Redesigning a minibinder against an Alba-like protein from Candida auris

The binder covered a surface made of the target's N-terminal helix, a polar loop from the middle of the chain, and neighbouring loops and strands. The target was the DNA/RNA-binding protein Alba-like domain-containing protein of Candida auris, possibly just one domain of it, and the binder was a 76-residue minibinder.

Target sequence: MPSGTERLAEILKEENDVFVTESRELYVDVSDALKLPPKMEASLVHVSRNTPSQRLVEKSIKTLNNENGILLTARGNEVKKLVAVIEQIKQQGPKKLRQLNRISIQPSLINPSYNAKHSIPNIQAFYGDEITTTSTEIALTKEIKGHKVYDVPAMSVLLLKSSVEVPYSKFSDWTFQ

Starting binder: MKDKLKLEYLNDGAEALVTYEDYEVLAEFYDIATVFTLRSKKTGKTLKTIVDEDDLTDEDIKEIAEKAIKYIKKLE

Here is the predicted structure of the unmutated complex.
Amino acid sequence: MPSGTERLAEILKEENDVFVTESRELYVDVSDALKLPPKMEASLVHVSRNTPSQRLVEKSIKTLNNENGILLTARGNEVKKLVAVIEQIKQQGPKKLRQLNRISIQPSLINPSYNAKHSIPNIQAFYGDEITTTSTEIALTKEIKGHKVYDVPAMSVLLLKSSVEVPYSKFSDWTFQ
Amino acid sequence: MKDKLKLEYLNDGAEALVTYEDYEVLAEFYDIATVFTLRSKKTGKTLKTIVDEDDLTDEDIKEIAEKAIKYIKKLE
């Protein structure tokens, strides 16, 4: 049977998989609307919290040397890193890039401020060393039973060369910068 | 043991794999936490799962993997 730690790991993976799938679907829609080649592997970049920012910047610039656009995505705590990465791409890479931004919300069962060490105040004092799996399971169950679903922000950034025509009616949920 | 742990980044840095003897420890980096999965290469079975919420250096990743492997070896 999965422990409370294993359940948390499964939820983290499942929510990440949903985000990745939605990002790929967005890429397909965007590339079709812009009539760009479907080169998802090179032109869709997921910003992961532990990937070095300079590696993301270098990959993105390499893509832009060969392609007319790139889509970068991030969720939750990774959104701040995405913004910083975009600024570095603009400083180090091609000039006169157009930027379109899209903000969305992904529902989550996990409090974005979750910290297993501090999520249940005083419970370790109450139950002792047996608590680790129990405290994770209690925290998850309490949030579900309370019908608590969190709104986790997600951001998508489209960087385009100036030659790309944007059909504005298809990009109404995007903000031009 | 640390000197013999081999760390490799996978999936464009979204994952790290630590190997030692017949053990593999996969670290998966998510927005709020890192999930470590210790697996036996011999059986293919997951032996232990750990969730860590800190930002982790290479040394931190190796240290967590080492502790997990030592824990399992004590049980055997």

All structures were computer models, and every effect on binding was predicted from those models rather than measured. Each round changed the binder and compared the result with the baseline, the best design up to that point.

Round 1 tried I32M+A33I. The binder's loop residue I32 rested against target L12 and I110, while A33, on strand 4, only grazed target L12 and R49. Predicted affinity fell sharply, and the model could not place the binder reliably. A branched side chain at 33 may have crowded the interface, but this pair could not separate the two effects.

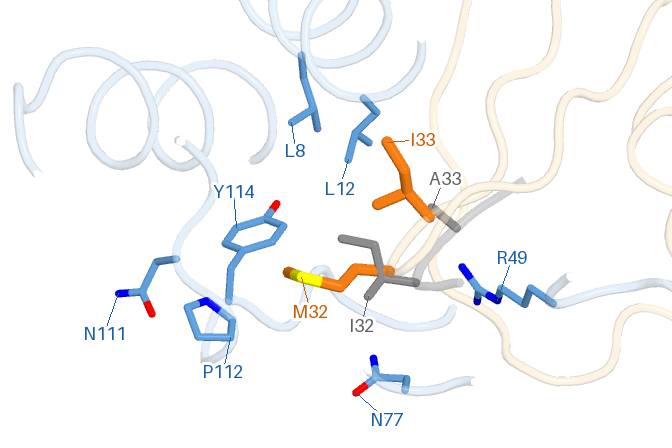
I32M+A33I near target L12, R49 and P112, with old side chains in gray, new ones in orange and target residues in blue. Throughout, dashed lines are the polar contacts of just the one model drawn; some don't hold up in repeat predictions, and the text doesn't count them.

Round 2 made F29L on strand 3, where the phenylalanine lay against target N50. The variant was predicted to bind worse and had no dependable pose. Leucine is still hydrophobic, but it lacks the flat face that probably suited the asparagine's planar amide.

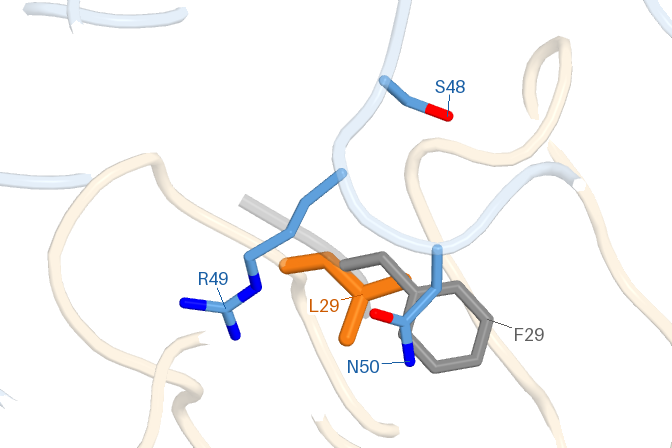
F29L beside target S48, R49 and N50.

Round 3 tested Y30D next door. Y30 leaned on L12, K13 and N16 of the target's N-terminal helix and made a backbone hydrogen bond to target R49. The aspartate came out far behind in the prediction, with its placement uncertain. Such a short, charged group presumably could not cover the helix as the ring had.

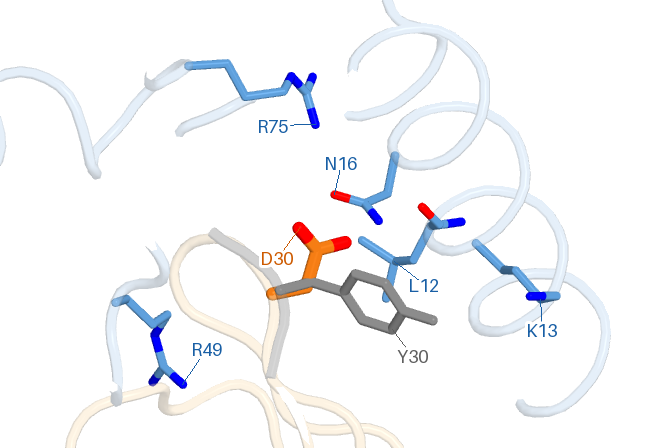
Y30D overlaid on the baseline pose, with target L12, K13, N16 and R49.

Round 4 replaced the same helix-facing tyrosine through Y30R. Predicted affinity dropped steeply, and no trustworthy pose emerged. Arginine has the reach but lacks the ring, and its charge may have been unwelcome near target K13.

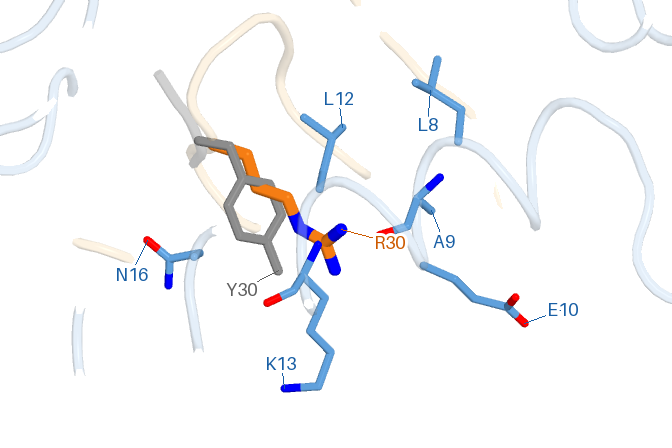
Y30R overlaid on the baseline pose, with target L12, K13 and N16.

Round 5 combined A14I+D54S. A14, on strand 2, brushed target S48 and T51, and loop residue D54 had a salt bridge to target K117 and a backbone hydrogen bond to target R49. Predicted affinity was essentially unchanged, so neither substitution was kept. I14 remained marginal, and S54 retained the backbone bond while losing the salt bridge. That charge pair was probably worth little, unless the two changes offset each other.

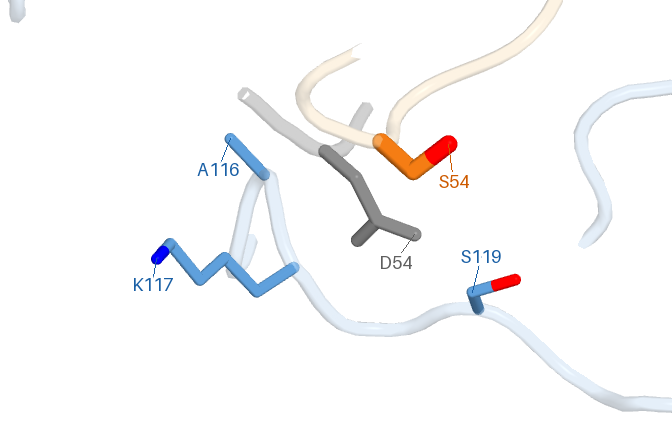
D54S near target A116, K117 and S119.

Round 6 was V35G, at a strand 4 valine that sat against target A9. The design was predicted to bind much worse, and its position on the target became unclear. Glycine removes the hydrophobic contact and is a poor strand former, so both packing and fold may have suffered.

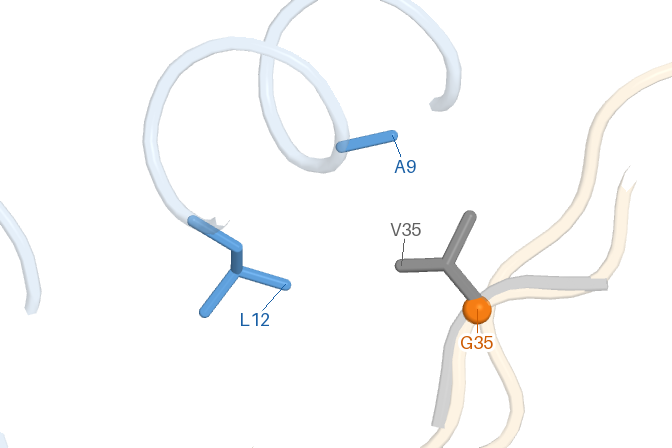
V35G overlaid on the baseline pose, with target A9 and L12.

Round 7 paired A14F+F29Y, changing the alanine near target S48 and T51 and the ring against target N50. It came out behind in the prediction, without a reliable pose. Both substitutions added bulk beside the same target loop, and either could have been responsible.

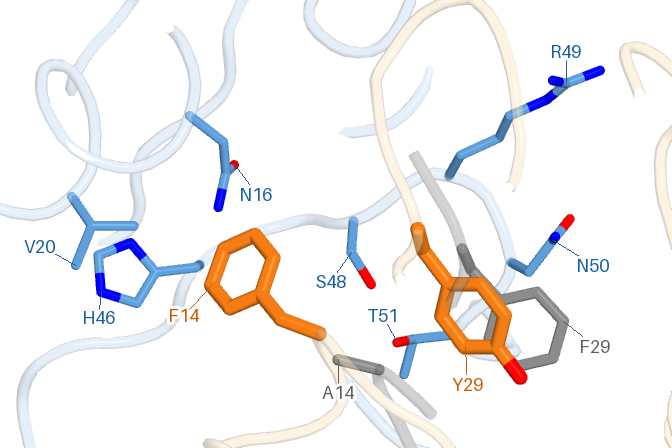
A14F+F29Y around target S48, R49, N50 and T51.

In round 8, A14E altered the alanine that skimmed target S48 and T51. Predicted affinity fell, and the binding geometry was uncertain. Possibly the carboxylate gave up water without finding a partner, though there were no dependable contacts to confirm this.

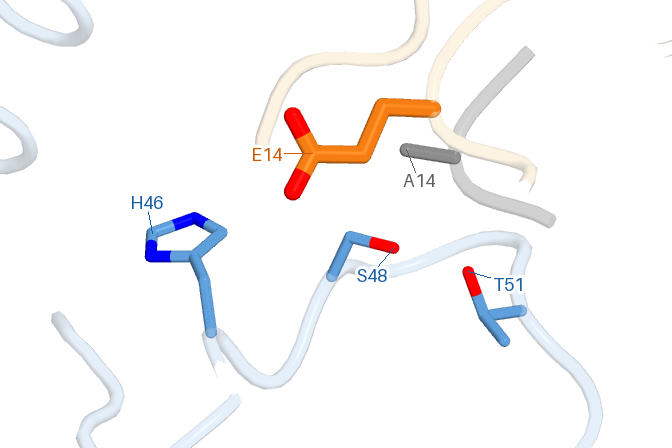
A14E near target H46, S48 and T51.

Round 9 introduced E53W in a binder loop, where the glutamate lay against target Y114 and A116. This design was predicted to bind better and became the baseline. The tryptophan kept the contact with target Y114 and reached target L8. These largely nonpolar neighbours probably suited an aromatic ring better than a charge.

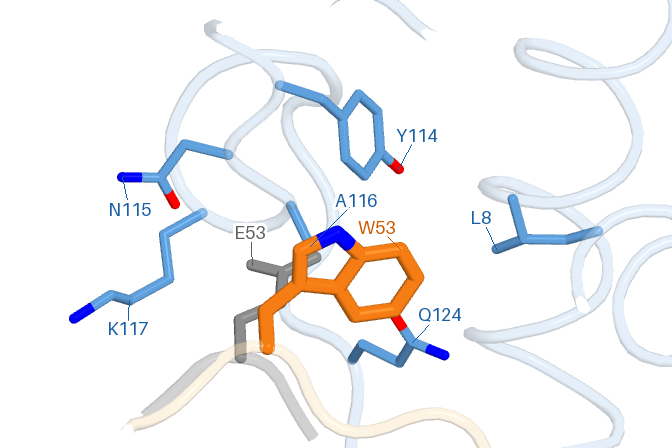
E53W among target L8, Y114 and A116.

Round 10 tried Y9F+D12E. Y9, on strand 1, lightly touched target N50 and R55, while loop residue D12 formed a salt bridge with target K59 and a backbone hydrogen bond to target T51. The pair came out level in the prediction and was not adopted. E12 preserved both interactions, suggesting that either acid would serve, and F9 still grazed target N50. Elsewhere, binder Y71 met target I131, and binder G13 lost its backbone bond to target T51.

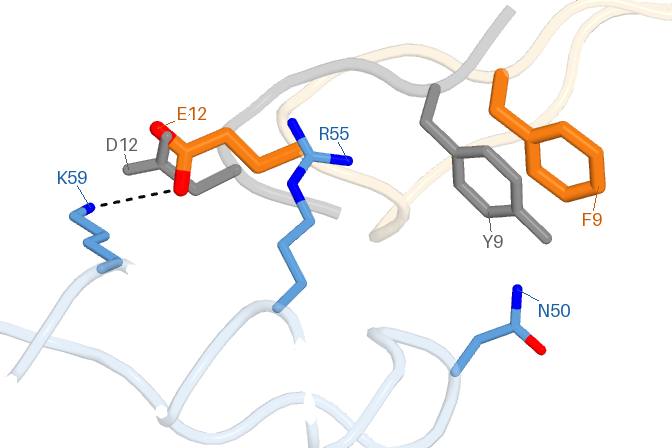
Y9F+D12E near target N50, R55 and K59.

Round 11 made A68G in the binder's helix, at a position with no consistent target contact. Predicted affinity declined. The binder shifted, with G68 just reaching target I123. Some contacts appeared, including binder T49 against target F126, while others vanished, including the hydrogen bond from binder T34 to target R49. Glycine tends to destabilize helices, which may have disturbed the scaffold behind the interface.

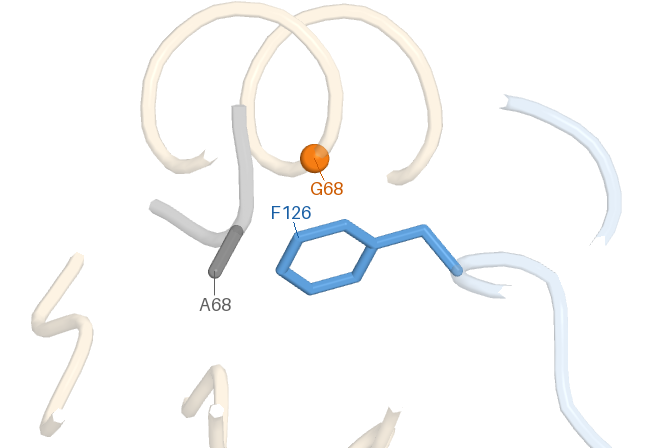
A68G near target F126.

Round 12 tested Y30W at the tyrosine covering target L12, K13 and N16. It came out far behind in the prediction, and no convincing pose was found. Aromatic character alone was apparently insufficient, perhaps because the larger indole fitted poorly against the helix.

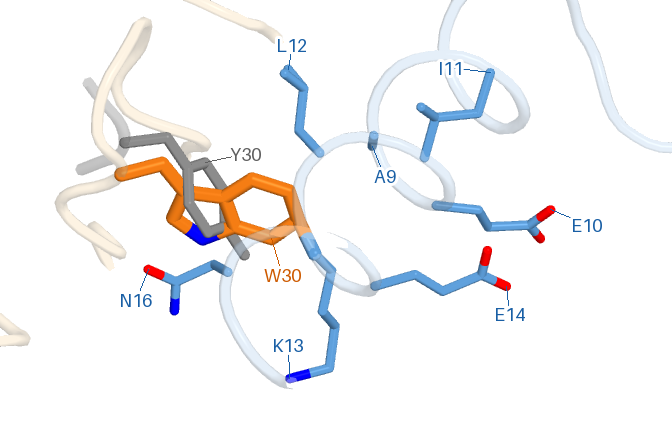
Y30W beside target L12, K13 and N16.

Round 13 applied F29Y alone to the ring resting on target N50. The variant was predicted to bind worse. Y29 still lay against that asparagine, but binder G13 lost its bond to target T51 and binder V51 left target L8. Together with the leucine result, this suggested a site that wanted a ring but accommodated an added hydroxyl poorly.

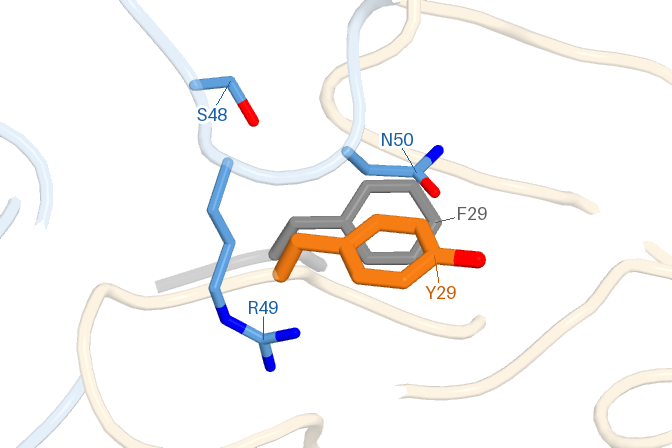
F29Y beside target S48, R49 and N50.

Round 14 was A14L, at the alanine on the fringe of target S48 and T51. Predicted affinity went down. The leucine only brushed target S48, and binder W53 lost touch with target Y114. The contacts did not explain why leucine was costly when isoleucine had been tolerated alongside D54S.

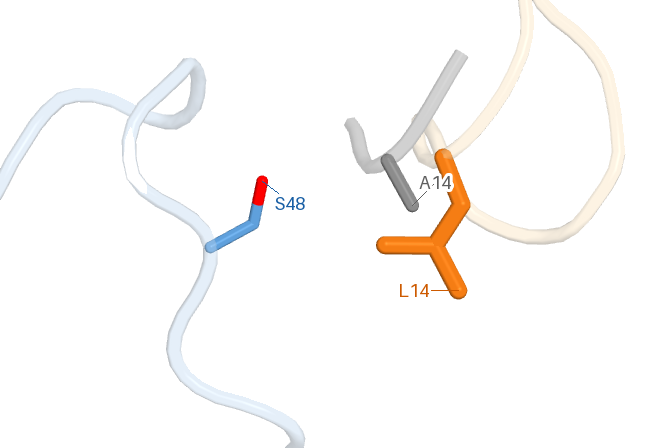
A14L next to target S48.

Round 15 made Y30N, exchanging the tyrosine that lay across target L12, K13 and N16. The design was predicted to bind far worse and could not be placed with confidence. With acidic, basic, neutral polar and larger aromatic replacements all costly, tyrosine's particular size and shape seemed to matter most.

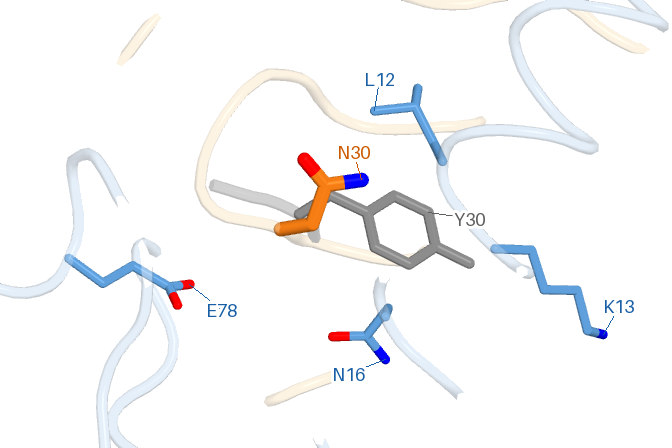
Y30N overlaid on the baseline pose, with target L12, K13 and N16.

Round 16 took I32M alone, replacing the isoleucine against target L12 and I110. It came out ahead in the prediction and was carried forward with E53W. M32 contacted target I110 and P112, and binder W53 also met target I110, although the G13 bond to target T51 and the V51 contact with target L8 were lost. The flexible, unbranched methionine probably reached further along this hydrophobic loop. That cast suspicion on A33I in round 1, though the baseline had changed since then.

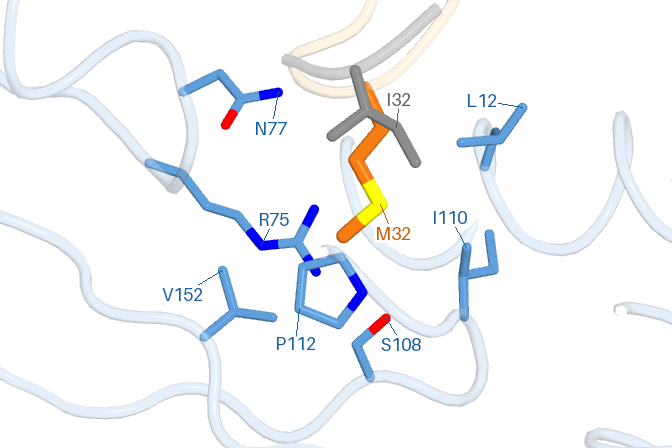
I32M among target L12, I110, P112 and V152.

Round 17 combined A33G+W53F. In the baseline, A33 sat against target L12, and W53 touched target I110, A116 and L140. Predicted affinity rose, and both substitutions joined the baseline. G33 made only glancing contact, while F53 nestled against target L12, T136 and L140 and made a backbone hydrogen bond to target R49. Binder F29 and G13 gained backbone bonds to target S48 and T51, respectively, while binder T34 and D54 lost their bonds to target R49. Trimming position 33 may have let the smaller ring settle onto target L12, but neither change was tested alone.

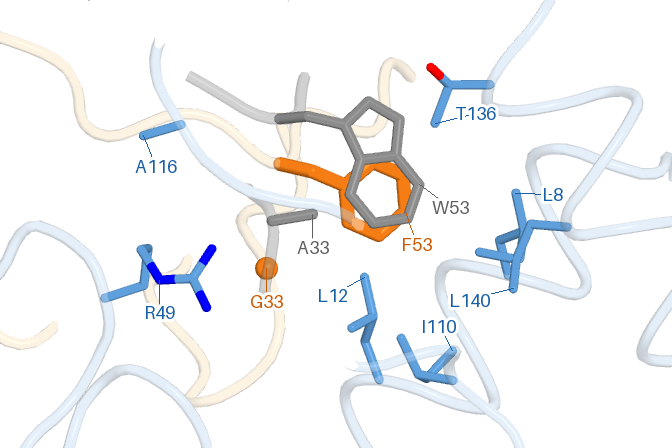
A33G+W53F among target L12, R49, T136 and L140.

Round 18 tried K48N on strand 5, where the lysine had no lasting contact with the target. Predicted affinity fell a long way. N48 only grazed target F126, and binder F53 came away from target L12. Asparagine's weak strand preference might have unsettled the strand leading to F53, but the contacts hardly accounted for so large a drop.

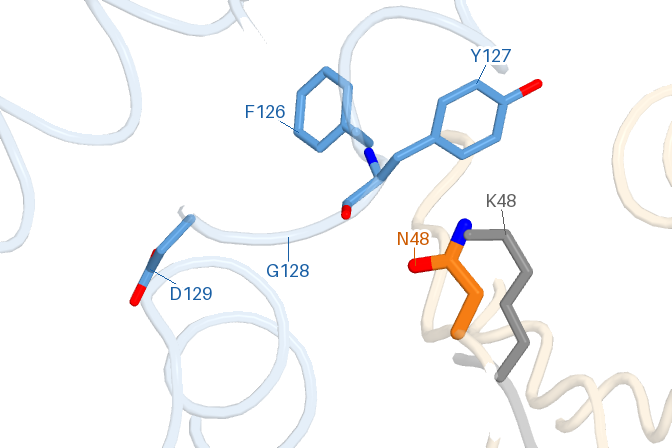
K48N near target F126 and Y127.

The best design was therefore the one from round 17, carrying I32M+A33G+E53F relative to the start. It was predicted to bind far better than the starting binder, with a confidently modelled interface.

Final binder: MKDKLKLEYLNDGAEALVTYEDYEVLAEFYDMGTVFTLRSKKTGKTLKTIVDFDDLTDEDIKEIAEKAIKYIKKLE

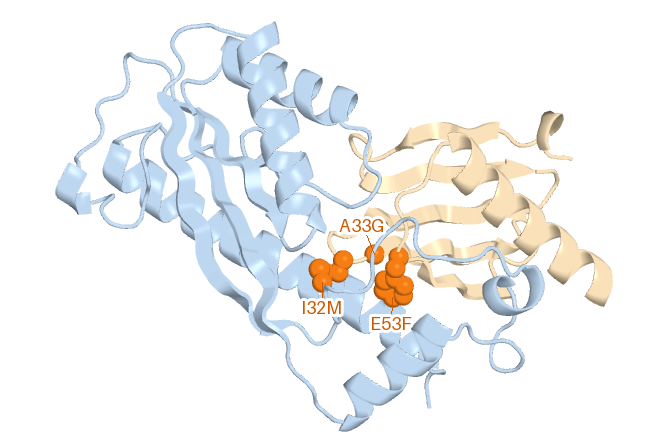
The final complex, with the target in pale blue, the binder in pale orange and side chains that differ from the start as orange spheres.

Overall, the predictions favored well-fitted nonpolar packing around target L12. On the binder, that meant tyrosine at 30 across the target helix, valine at 35 against target A9 and L12, and an aromatic at 53, best as phenylalanine paired with glycine at 33. They also favored methionine at 32, reaching target I110, P112 and V152, and phenylalanine at 29 along the target's S48 to T51 loop, which was further held by backbone hydrogen bonds. Binder acids at 12 and 31 paired with target K59 and R75, although their charges were never removed to test their worth.

The predictions argued against replacing binder Y30 or F29, even with other aromatics, and showed no gain from enlarging A14. They also discouraged isoleucine at 33, at least alongside I32M, and glycine at 35 or 68. Finally, they favored leaving binder K48 and A68 alone, even though neither had a steady contact with the target.